The target is a LysR family transcriptional regulator from Streptococcus parasuis, possibly a single domain of it.

Target sequence: MLQLQQLEQLIAFADQGTLSKAAEVLLISQPSLTRNMQSLEDDLGVQLFQRSKNKLILTETGKYTVQQARNGNLATHSRQSDKDKVHCSKRLGRL

Starting antibody Fv, numbered sequentially along each chain: VH: EVQLVESGGGLVQPGGSLRLSCAASGFTFDDYLMNWVRQAPGKGLEWVGFIRTKDIDETTEYSTSVKGRFTISRDNSKNTLYLQMNSLRAEDTAVYYCARNDLKTGKMFWGQGTLVTVSS VL: DIQMTQSPSSLSASVGDRVTITCRASSSVNEFHWYQQKPGKAPKLLIYDASTLQSGVPSRFSGSGSGTDYTLTISSLQPEDFATYYCQQQSLGRMTFGQGTKLEIK

The two are predicted to dock like this:
């Protein structure tokens, strides 16, 4: 199930470049952020990250997912209605 | 051994100012996000704010109850966290705790606190 | 801000009892912790990341929950467990605490 906070965490990674910096910005632990990003990949059924020896970066799918999350285009399983899409777009834009 | 020692508490009149210090030892102070948390007598815990590391330009966040009146800063060369409190009010009376936030584990480590009393 | 509501606000119990304290968040949280505080002392971390016991905490303490609903359980209450318990969350660059649950001897 997609969680709005997981999308906000993905956006923070995109903005900051590393999970460590994203964790500091978001005030969450790195283990929790890592689990949430893995859970997001599982829920979407896609690979959002590429793991090099020295760096974690977004895949092309990851970049597209970030773009859609910033725009409020990703629907969740819950009662994410048309009204929630409007509010979601505003919240996601604040990361 | 990790230690956090708060100091600078005391009695101050409403409208006054006070600066708290938190001396850190036993760990690499520069690498940690640091918090202030307070507790009014007989009441619960209230987050005051925090300061990030230099990796995030030591940016700060504050609770709405203190924003604009309190300023958190750090001096990494002295391993010291500061809380500058201005325009103090009676409701700011509390024990003020310094707390280290270890984002690699998710754990917080707390000092023993310093009492600030704001009274006429 | 995410509001954290603990239930009950106070609880009387006897040594050996099983006690349960709940904490409900106004929206989903990502980091969730439980603290114990005795009078005149700083809060002591009991459980971090919802369910992981801090080193040195007895196994009679356990935590569970996710999203908005979290539970602290003490399976067999001991004399040293009479204290005030706080839940705490951190998300979105902010932190909040529950109002506390005072556990008293019956």
């Amino acid at each position: 199930m997609l969680q709005l906070q997981q999308l906000e965490q993905l956006i923070a990674f995109a903005d900051q470049g590393t999970l460590s910096k994203a964790a500091e910005v978001l005030l969450i632990s790195q283990p929790s952020l890592t689990r949430n990003m893995q859970s997001l990949e599982d829920d979407l059924g896609v690979q959002l990250f590429q793991r090099s020896k020295n760096k974690l970066i977004l895949t092309e799918t990851g970049k597209y997912t970030v773009q859609q999350a910033r725009n409020g285009n990703l629907a969740t399983h819950s009662r994410q209605s048309d009204k929630d899409k409007v509010h979601c777009s505003k919240r996601l834009g604040r990361l | 051994e990790v230690q956090l020692v708060e100091s600078g508490g005391g009695l101050v009149q409403p409208g006054g100012s006070l600066r708290l210090s938190c001396a850190a030892s036993g760990f690499t102070f520069d690498d940690y996000l640091m918090n202030w948390v307070r507790q009014a007598p007989g009441k619960g815990l209230e987050w005051v704010g925090f300061i990030r590391t230099k990796d995030i330009d030591e940016t700060t966040e504050y609770s709405t109850s203190v924003k604009g009146r309190f300023t958190i800063s750090r001096d990494n060369s002295k391993n010291t966290l500061y809380l500058q409190m201005n325009s103090l009010r009676a409701e700011d009376t509390a024990v003020y705790y310094c707390a280290r936030n270890d984002l690699k584990t998710g754990k917080m480590f707390w000092g023993q606190g310093t009492l600030v009393t704001v009274s006429s | 801000d995410i509001q954290m509501t603990q239930s009950p606000s106070s609880l009387s119990a006897s040594v050996g009892d099983r006690v349960t304290i709940t904490c409900r968040a106004s929206s989903s949280v990502n980091e969730f912790h439980w603290y114990q505080q005795k009078p005149g002392k700083a809060p002591k971390l009991l459980i971090y990341d919802a369910s992981t016991l801090q080193s040195g905490v007895p196994s009679r303490f356990s935590g569970s929950g996710s999203g908005t609903d979290y539970t602290l359980t003490i399976s067999s209450l001991q004399p040293e467990d009479f204290a005030t318990y706080y839940c705490q969350q951190q998300s979105l660059g902010r932190m909040t605490f529950g109002q506390g649950t005072k556990l008293e001897i019956k």

All structures and binding outcomes here come from computational prediction, and none has been measured.

The first mutant changes heavy-chain F to Y at position 50, in CDR-H2, and the modelled interaction gets stronger. Both aromatic rings rest against target L27, and the added hydroxyl finds no hydrogen-bond partner on the target. Elsewhere, light-chain L92 loses its backbone hydrogen bond with target L26. These contacts do not explain the gain, but Y50 is carried forward.

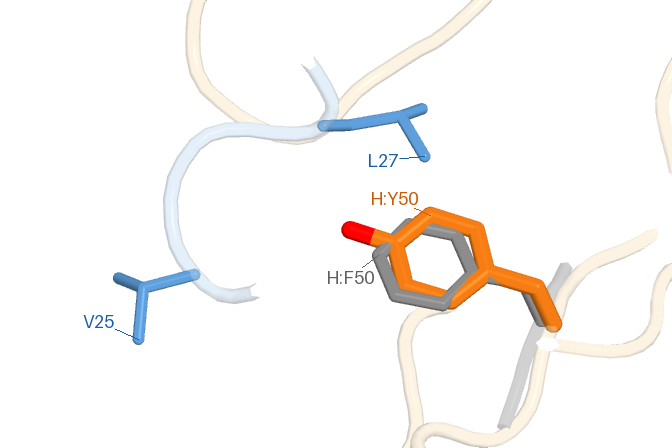
Heavy-chain F to Y at position 50 near target V25 and L27, with the old side chain gray, the new one orange and the target's residues blue. Dashes in these pictures mark polar contacts in a single prediction; a bond that most other predictions lack is treated as absent in the text.

Heavy-chain L to Q at position 103, in CDR-H3, is predicted to weaken binding. The leucine lies against target E24 and S29 while its backbone hydrogen-bonds with that of Q30. Glutamine keeps the backbone bond and the E24 contact, gives up S29, and forms hydrogen bonds to the backbone of target A23 and I28. The new bonds may not repay the cost of taking a polar amide out of water and losing leucine's nonpolar surface. L103 stays.

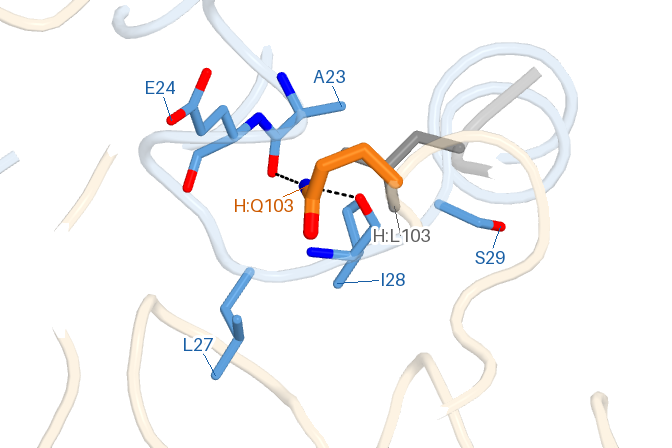
Heavy-chain L to Q at position 103, with target A23, E24, I28 and S29.

Two light-chain edits come together: A to I at position 50, in CDR-L2, and G to R at position 93, in CDR-L3. Predicted affinity is higher. Light-chain position 50 has no lasting contact with the target as either residue. At position 93, arginine retains glycine's backbone hydrogen bond with target L26 and adds side-chain contact with V25 and L26, plausibly through the nonpolar stretch below its charged tip. That makes R93 the likelier contributor, although neither edit is tested alone. Both join the best design so far.

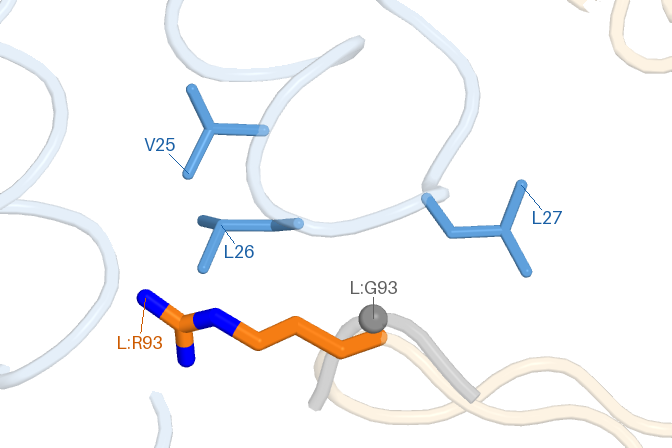
Light-chain G to R at position 93, beside target V25, L26 and L27.

Heavy-chain N to I at position 101, in CDR-H3, paired with light-chain N to E at position 30, in CDR-L1, is predicted to be neutral. Heavy-chain residue 101 only grazes target L27 in either form. Light-chain N30 hydrogen-bonds to target Q5, Q9 and N36, whereas glutamate keeps only the Q9 bond and leans against Q5 and I28. Heavy-chain D55 also comes into contact with target K21, and light-chain L92 loses touch with Q5. The gains and losses may simply cancel, and neither edit is kept.

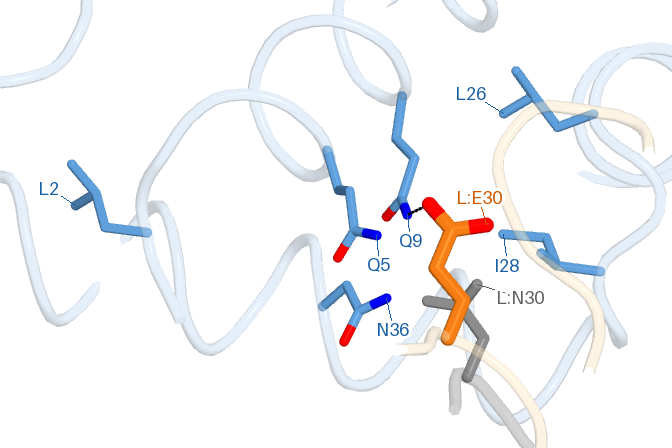
Light-chain N to E at position 30, among target Q5, Q9, I28 and N36.

Reverting heavy-chain Y to F at position 50 leaves predicted affinity about the same. The ring still meets target L27. Around it, heavy-chain L33 and L103 and light-chain E31 pick up contacts, while light-chain N30 loses its bond to target N36 and light-chain R93 its contact with V25. In this background the hydroxyl appears dispensable, so its earlier advantage does not look general. The best design so far retains Y50.

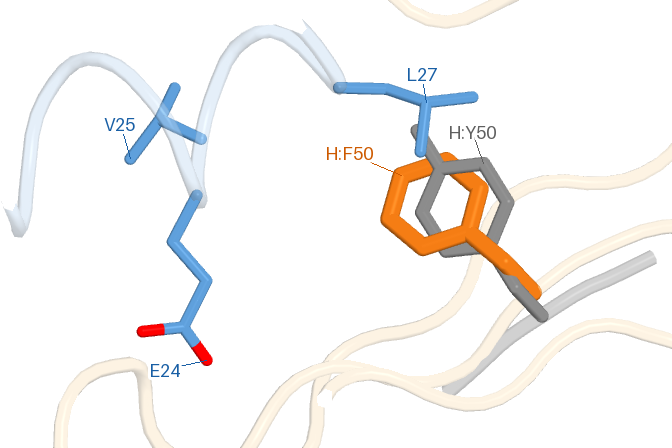
Heavy-chain Y to F at position 50, next to target E24, V25 and L27.

The next mutant combines heavy-chain Y to W at position 50, heavy-chain L to F at position 103 and light-chain R to K at position 93. It scores far below the best design so far. Tryptophan still reaches target L27, and phenylalanine keeps the backbone bond with Q30 while trading S29 for A23. Lysine touches target L26 but lacks arginine's V25 contact and its backbone bond with L26. Target L27 gains heavy-chain R52 and E61 as neighbours and loses light-chain M95. The larger rings may be crowding the site, but the loss cannot be assigned to any one edit, and all are dropped.

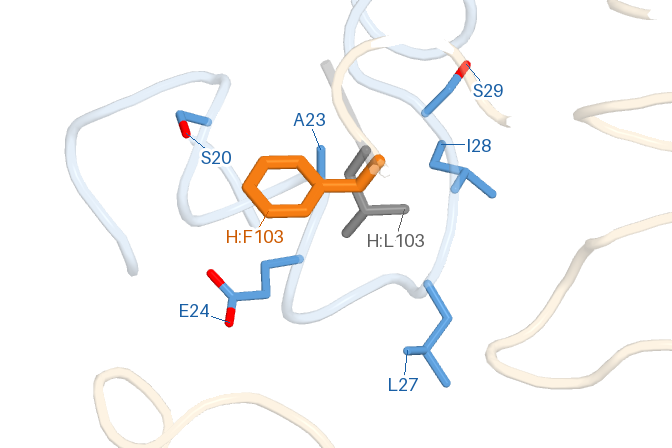
Heavy-chain L to F at position 103, with target A23, E24, I28 and S29.

With heavy-chain R to N at position 52, in CDR-H2, the modelled interaction gets much weaker. Arginine lies along target E24 and V25 and hydrogen-bonds to the backbone of both. The shorter asparagine reaches only E24, and neighbouring heavy-chain T53 loses its backbone bond and close contact with that residue. Target E24 and V25 sit near the end of a helix, where exposed backbone carbonyls typically welcome a positively charged donor. Arginine's reach and charge probably both help, and R52 stays.

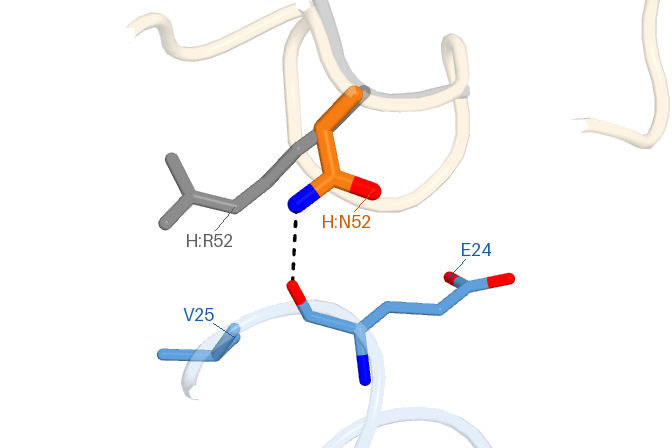
Heavy-chain R to N at position 52, facing target E24 and V25.

Heavy-chain L to M at position 33, in CDR-H1, together with heavy-chain I to L at position 56, in CDR-H2, is predicted to be deleterious. Methionine keeps the contact with target L27 and adds one with E24. Leucine at position 56 still covers target E24 and V25 but no longer meets K21. Both edits preserve nonpolar character, so shape or methionine's extra flexibility may be responsible, though the two effects cannot be separated. Neither edit is carried forward.

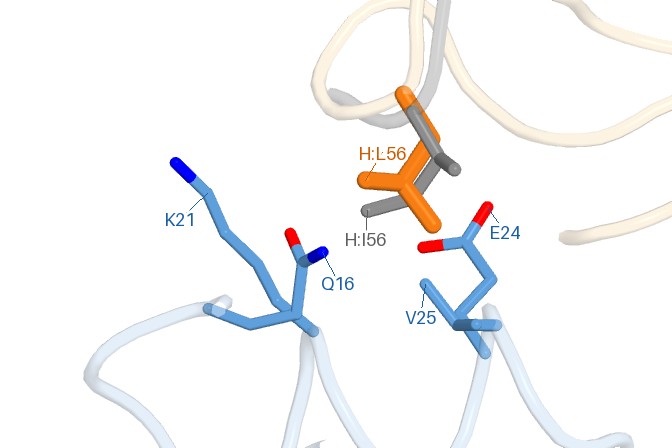
Heavy-chain I to L at position 56, near target K21, E24 and V25.

Another mutant joins heavy-chain Y to F at position 50, light-chain N to S at position 30 and light-chain S to D at position 91, in CDR-L3. It is predicted to strengthen binding. F50 remains against target L27, and the smaller S30 keeps hydrogen bonds to Q9 and N36 while releasing Q5. Light-chain S91 had no stable target contact, but aspartate hydrogen-bonds to Q9, pairs its backbone with that of L27 and rests against I28. A carboxylate is a good acceptor for glutamine's amide. Since the heavy-chain edit was neutral alone, the gain probably comes from the light-chain pair, with D91 supplying the new contacts. All three edits are carried forward.

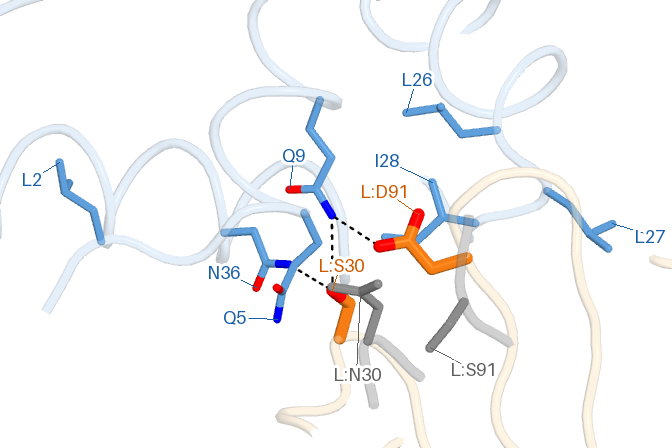
Light-chain N to S at position 30 and S to D at position 91, with target Q5, Q9, L27, I28 and N36.

Heavy-chain G to S at position 106, in CDR-H3, makes no clear difference to predicted affinity. Glycine hardly reaches target S29, whereas serine hydrogen-bonds to it. Meanwhile, the bond from light-chain S30 to target N36 switches from side chain to backbone. The added bond may be worth little more than the bonds to water it replaces, and G106 stays.

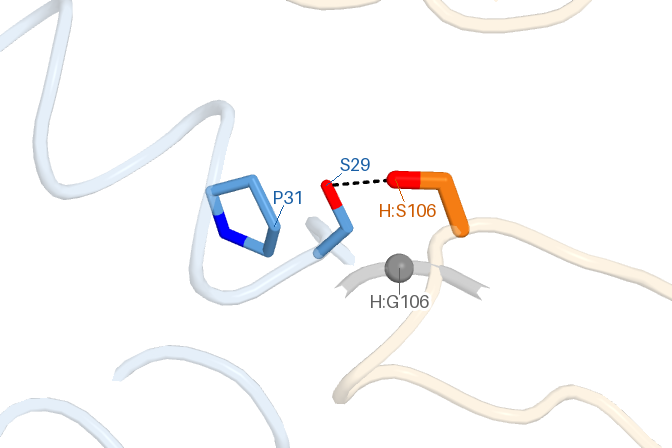
Heavy-chain G to S at position 106, beside target S29 and P31.

Heavy-chain F to G at position 50, heavy-chain L to W at position 103 and light-chain R to L at position 93 together make predicted affinity far lower. The prediction gives no reliable placement for this mutant on the target, so its contacts cannot be read. The edits remove the ring beside target L27, add bulk near E24 and S29, and shorten the side chain next to V25 and L26. Any of these could contribute, and none is kept.

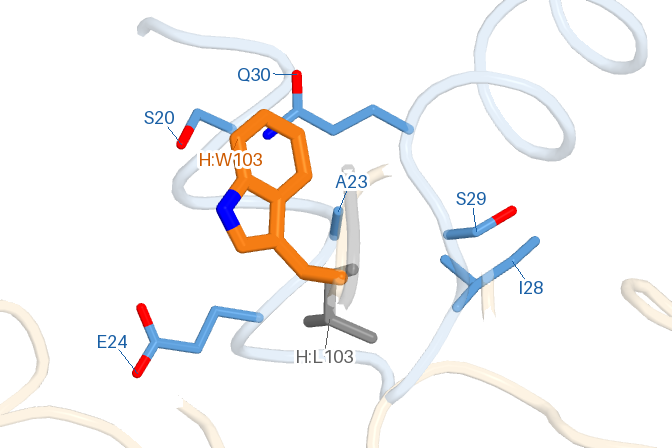
Heavy-chain L to W at position 103, laid onto the earlier design's pose, near target A23, E24, S29 and Q30.

A mutant with heavy-chain F to L at position 50, heavy-chain R to N at position 52 and light-chain D to S at position 91 scores well below the best design so far. Leucine still contacts target L27. Asparagine again bonds to the backbone of target E24 but not V25, and heavy-chain T53 loses its hold on E24 altogether. Light-chain S91 bonds to target Q5 in place of aspartate's contacts with Q9, L27 and I28. The position 52 edit caused a large predicted loss alone and may be enough to explain this one, leaving the cost of the others unknown. All are discarded.

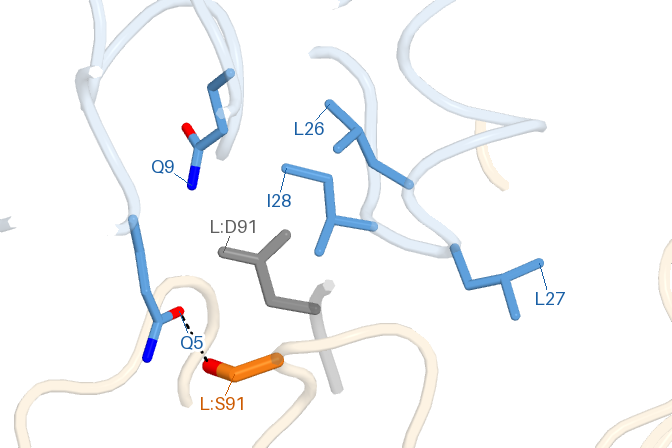
Light-chain D to S at position 91, with target Q5, Q9, L27 and I28.

Heavy-chain F to M at position 50 with heavy-chain R to I at position 52 is predicted to weaken binding greatly. Methionine only brushes target L27, where the ring made firm contact. Isoleucine scarcely reaches target E24, and its side chain cannot donate the hydrogen bonds that arginine makes to the E24 and V25 backbone. The result fits a need for a long donor at position 52, though the missing ring may also matter. F50 and R52 remain.

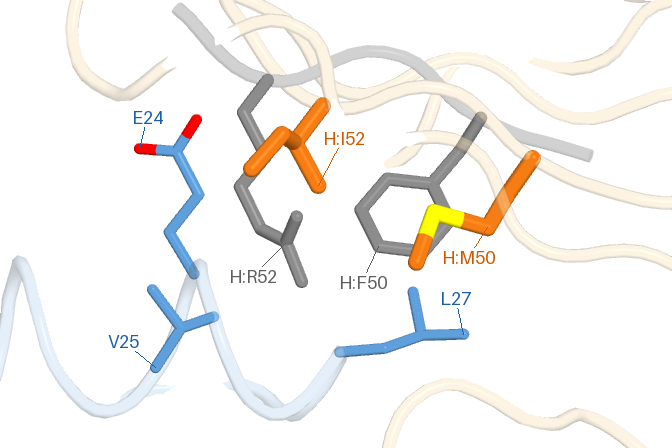
Heavy-chain R to I at position 52 and F to M at position 50, near target E24, V25 and L27.

Light-chain E to L at position 31, in CDR-L1, is predicted to be strongly deleterious. Glutamate hydrogen-bonds to both the side chain and the backbone of target S29 and also touches S32. Leucine sits against target I28 and S29 but can make neither bond. Heavy-chain L103 also loses its S29 contact, and light-chain D91 its backbone bond with L27. Target S29 lies just before a helix, where backbone amides and a serine hydroxyl suit a carboxylate, so nonpolar contact is probably a poor substitute. E31 stays.

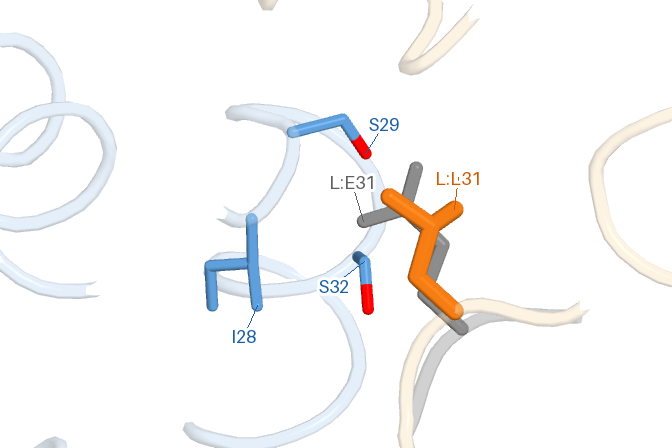
Light-chain E to L at position 31, facing target I28, S29 and S32.

After light-chain L to I at position 92, in CDR-L3, the modelled interaction is essentially unchanged. Both isomers lie against target Q5 and E8 and make the same backbone hydrogen bond with L26. This position appears to tolerate a change in branching, and the edit is not kept.

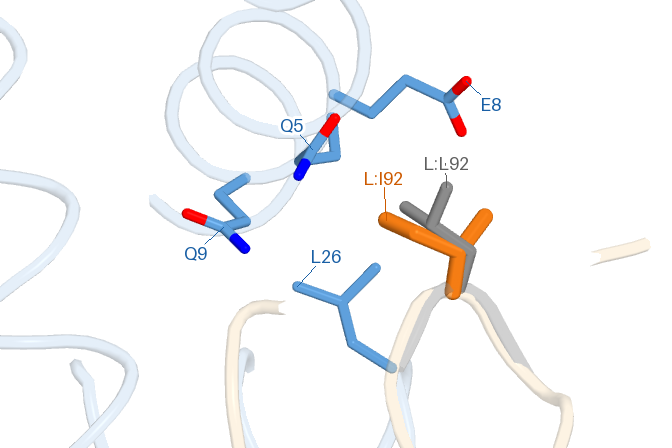
Light-chain L to I at position 92, with target Q5, E8, Q9 and L26.

The best design overall carries four light-chain edits: N to S at position 30, A to I at position 50, S to D at position 91 and G to R at position 93. Its heavy chain is back to the starting sequence. Its predicted affinity is far higher than that of the starting design, and its interface is modelled with confidence.

Final design: VH: EVQLVESGGGLVQPGGSLRLSCAASGFTFDDYLMNWVRQAPGKGLEWVGFIRTKDIDETTEYSTSVKGRFTISRDNSKNTLYLQMNSLRAEDTAVYYCARNDLKTGKMFWGQGTLVTVSS VL: DIQMTQSPSSLSASVGDRVTITCRASSSVSEFHWYQQKPGKAPKLLIYDISTLQSGVPSRFSGSGSGTDYTLTISSLQPEDFATYYCQQQDLRRMTFGQGTKLEIK

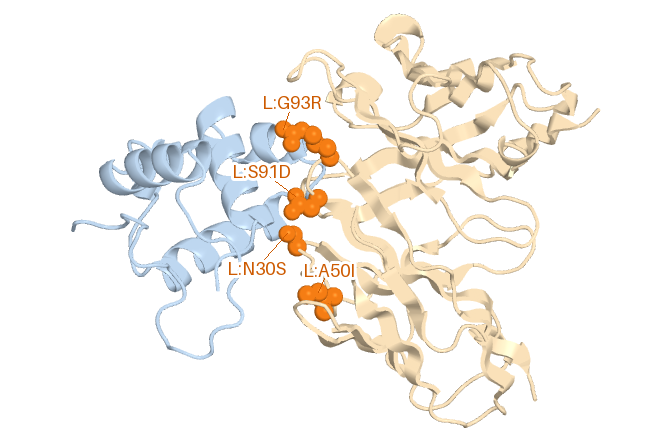
The whole final complex, with the target pale blue, the binder pale orange and the side chains that differ from the start as orange spheres.

The predictions favor a binder that surrounds the target's L27 to S29 loop and holds the helix ends on either side with hydrogen bonds. The clearest preferences are heavy-chain R52, a long donor to the backbone of target E24 and V25, and light-chain E31, an acceptor for target S29. Target L27 is met by heavy-chain L33 and light-chain Q90 and M95, with F or Y favored at heavy-chain position 50. Leucine is preferred to glutamine at heavy-chain position 103, whose backbone pairs with target Q30.

On the light chain, the predictions favor polar S30 and D91 toward target Q9, R93 along V25 and L26, and either L or I at position 92, although the gains come from combined edits. Light-chain D49 forms a salt bridge with target R35, and heavy-chain D55 sits near the like charge of E24, but neither position is tested.

The predictions argue against shortening heavy-chain R52 or making light-chain E31 nonpolar. Less certainly, they disfavor large rings at heavy-chain position 103, departures from F or Y at heavy-chain position 50, and replacing heavy-chain L33 and I56 together. An extra hydrogen bond does not by itself raise predicted affinity.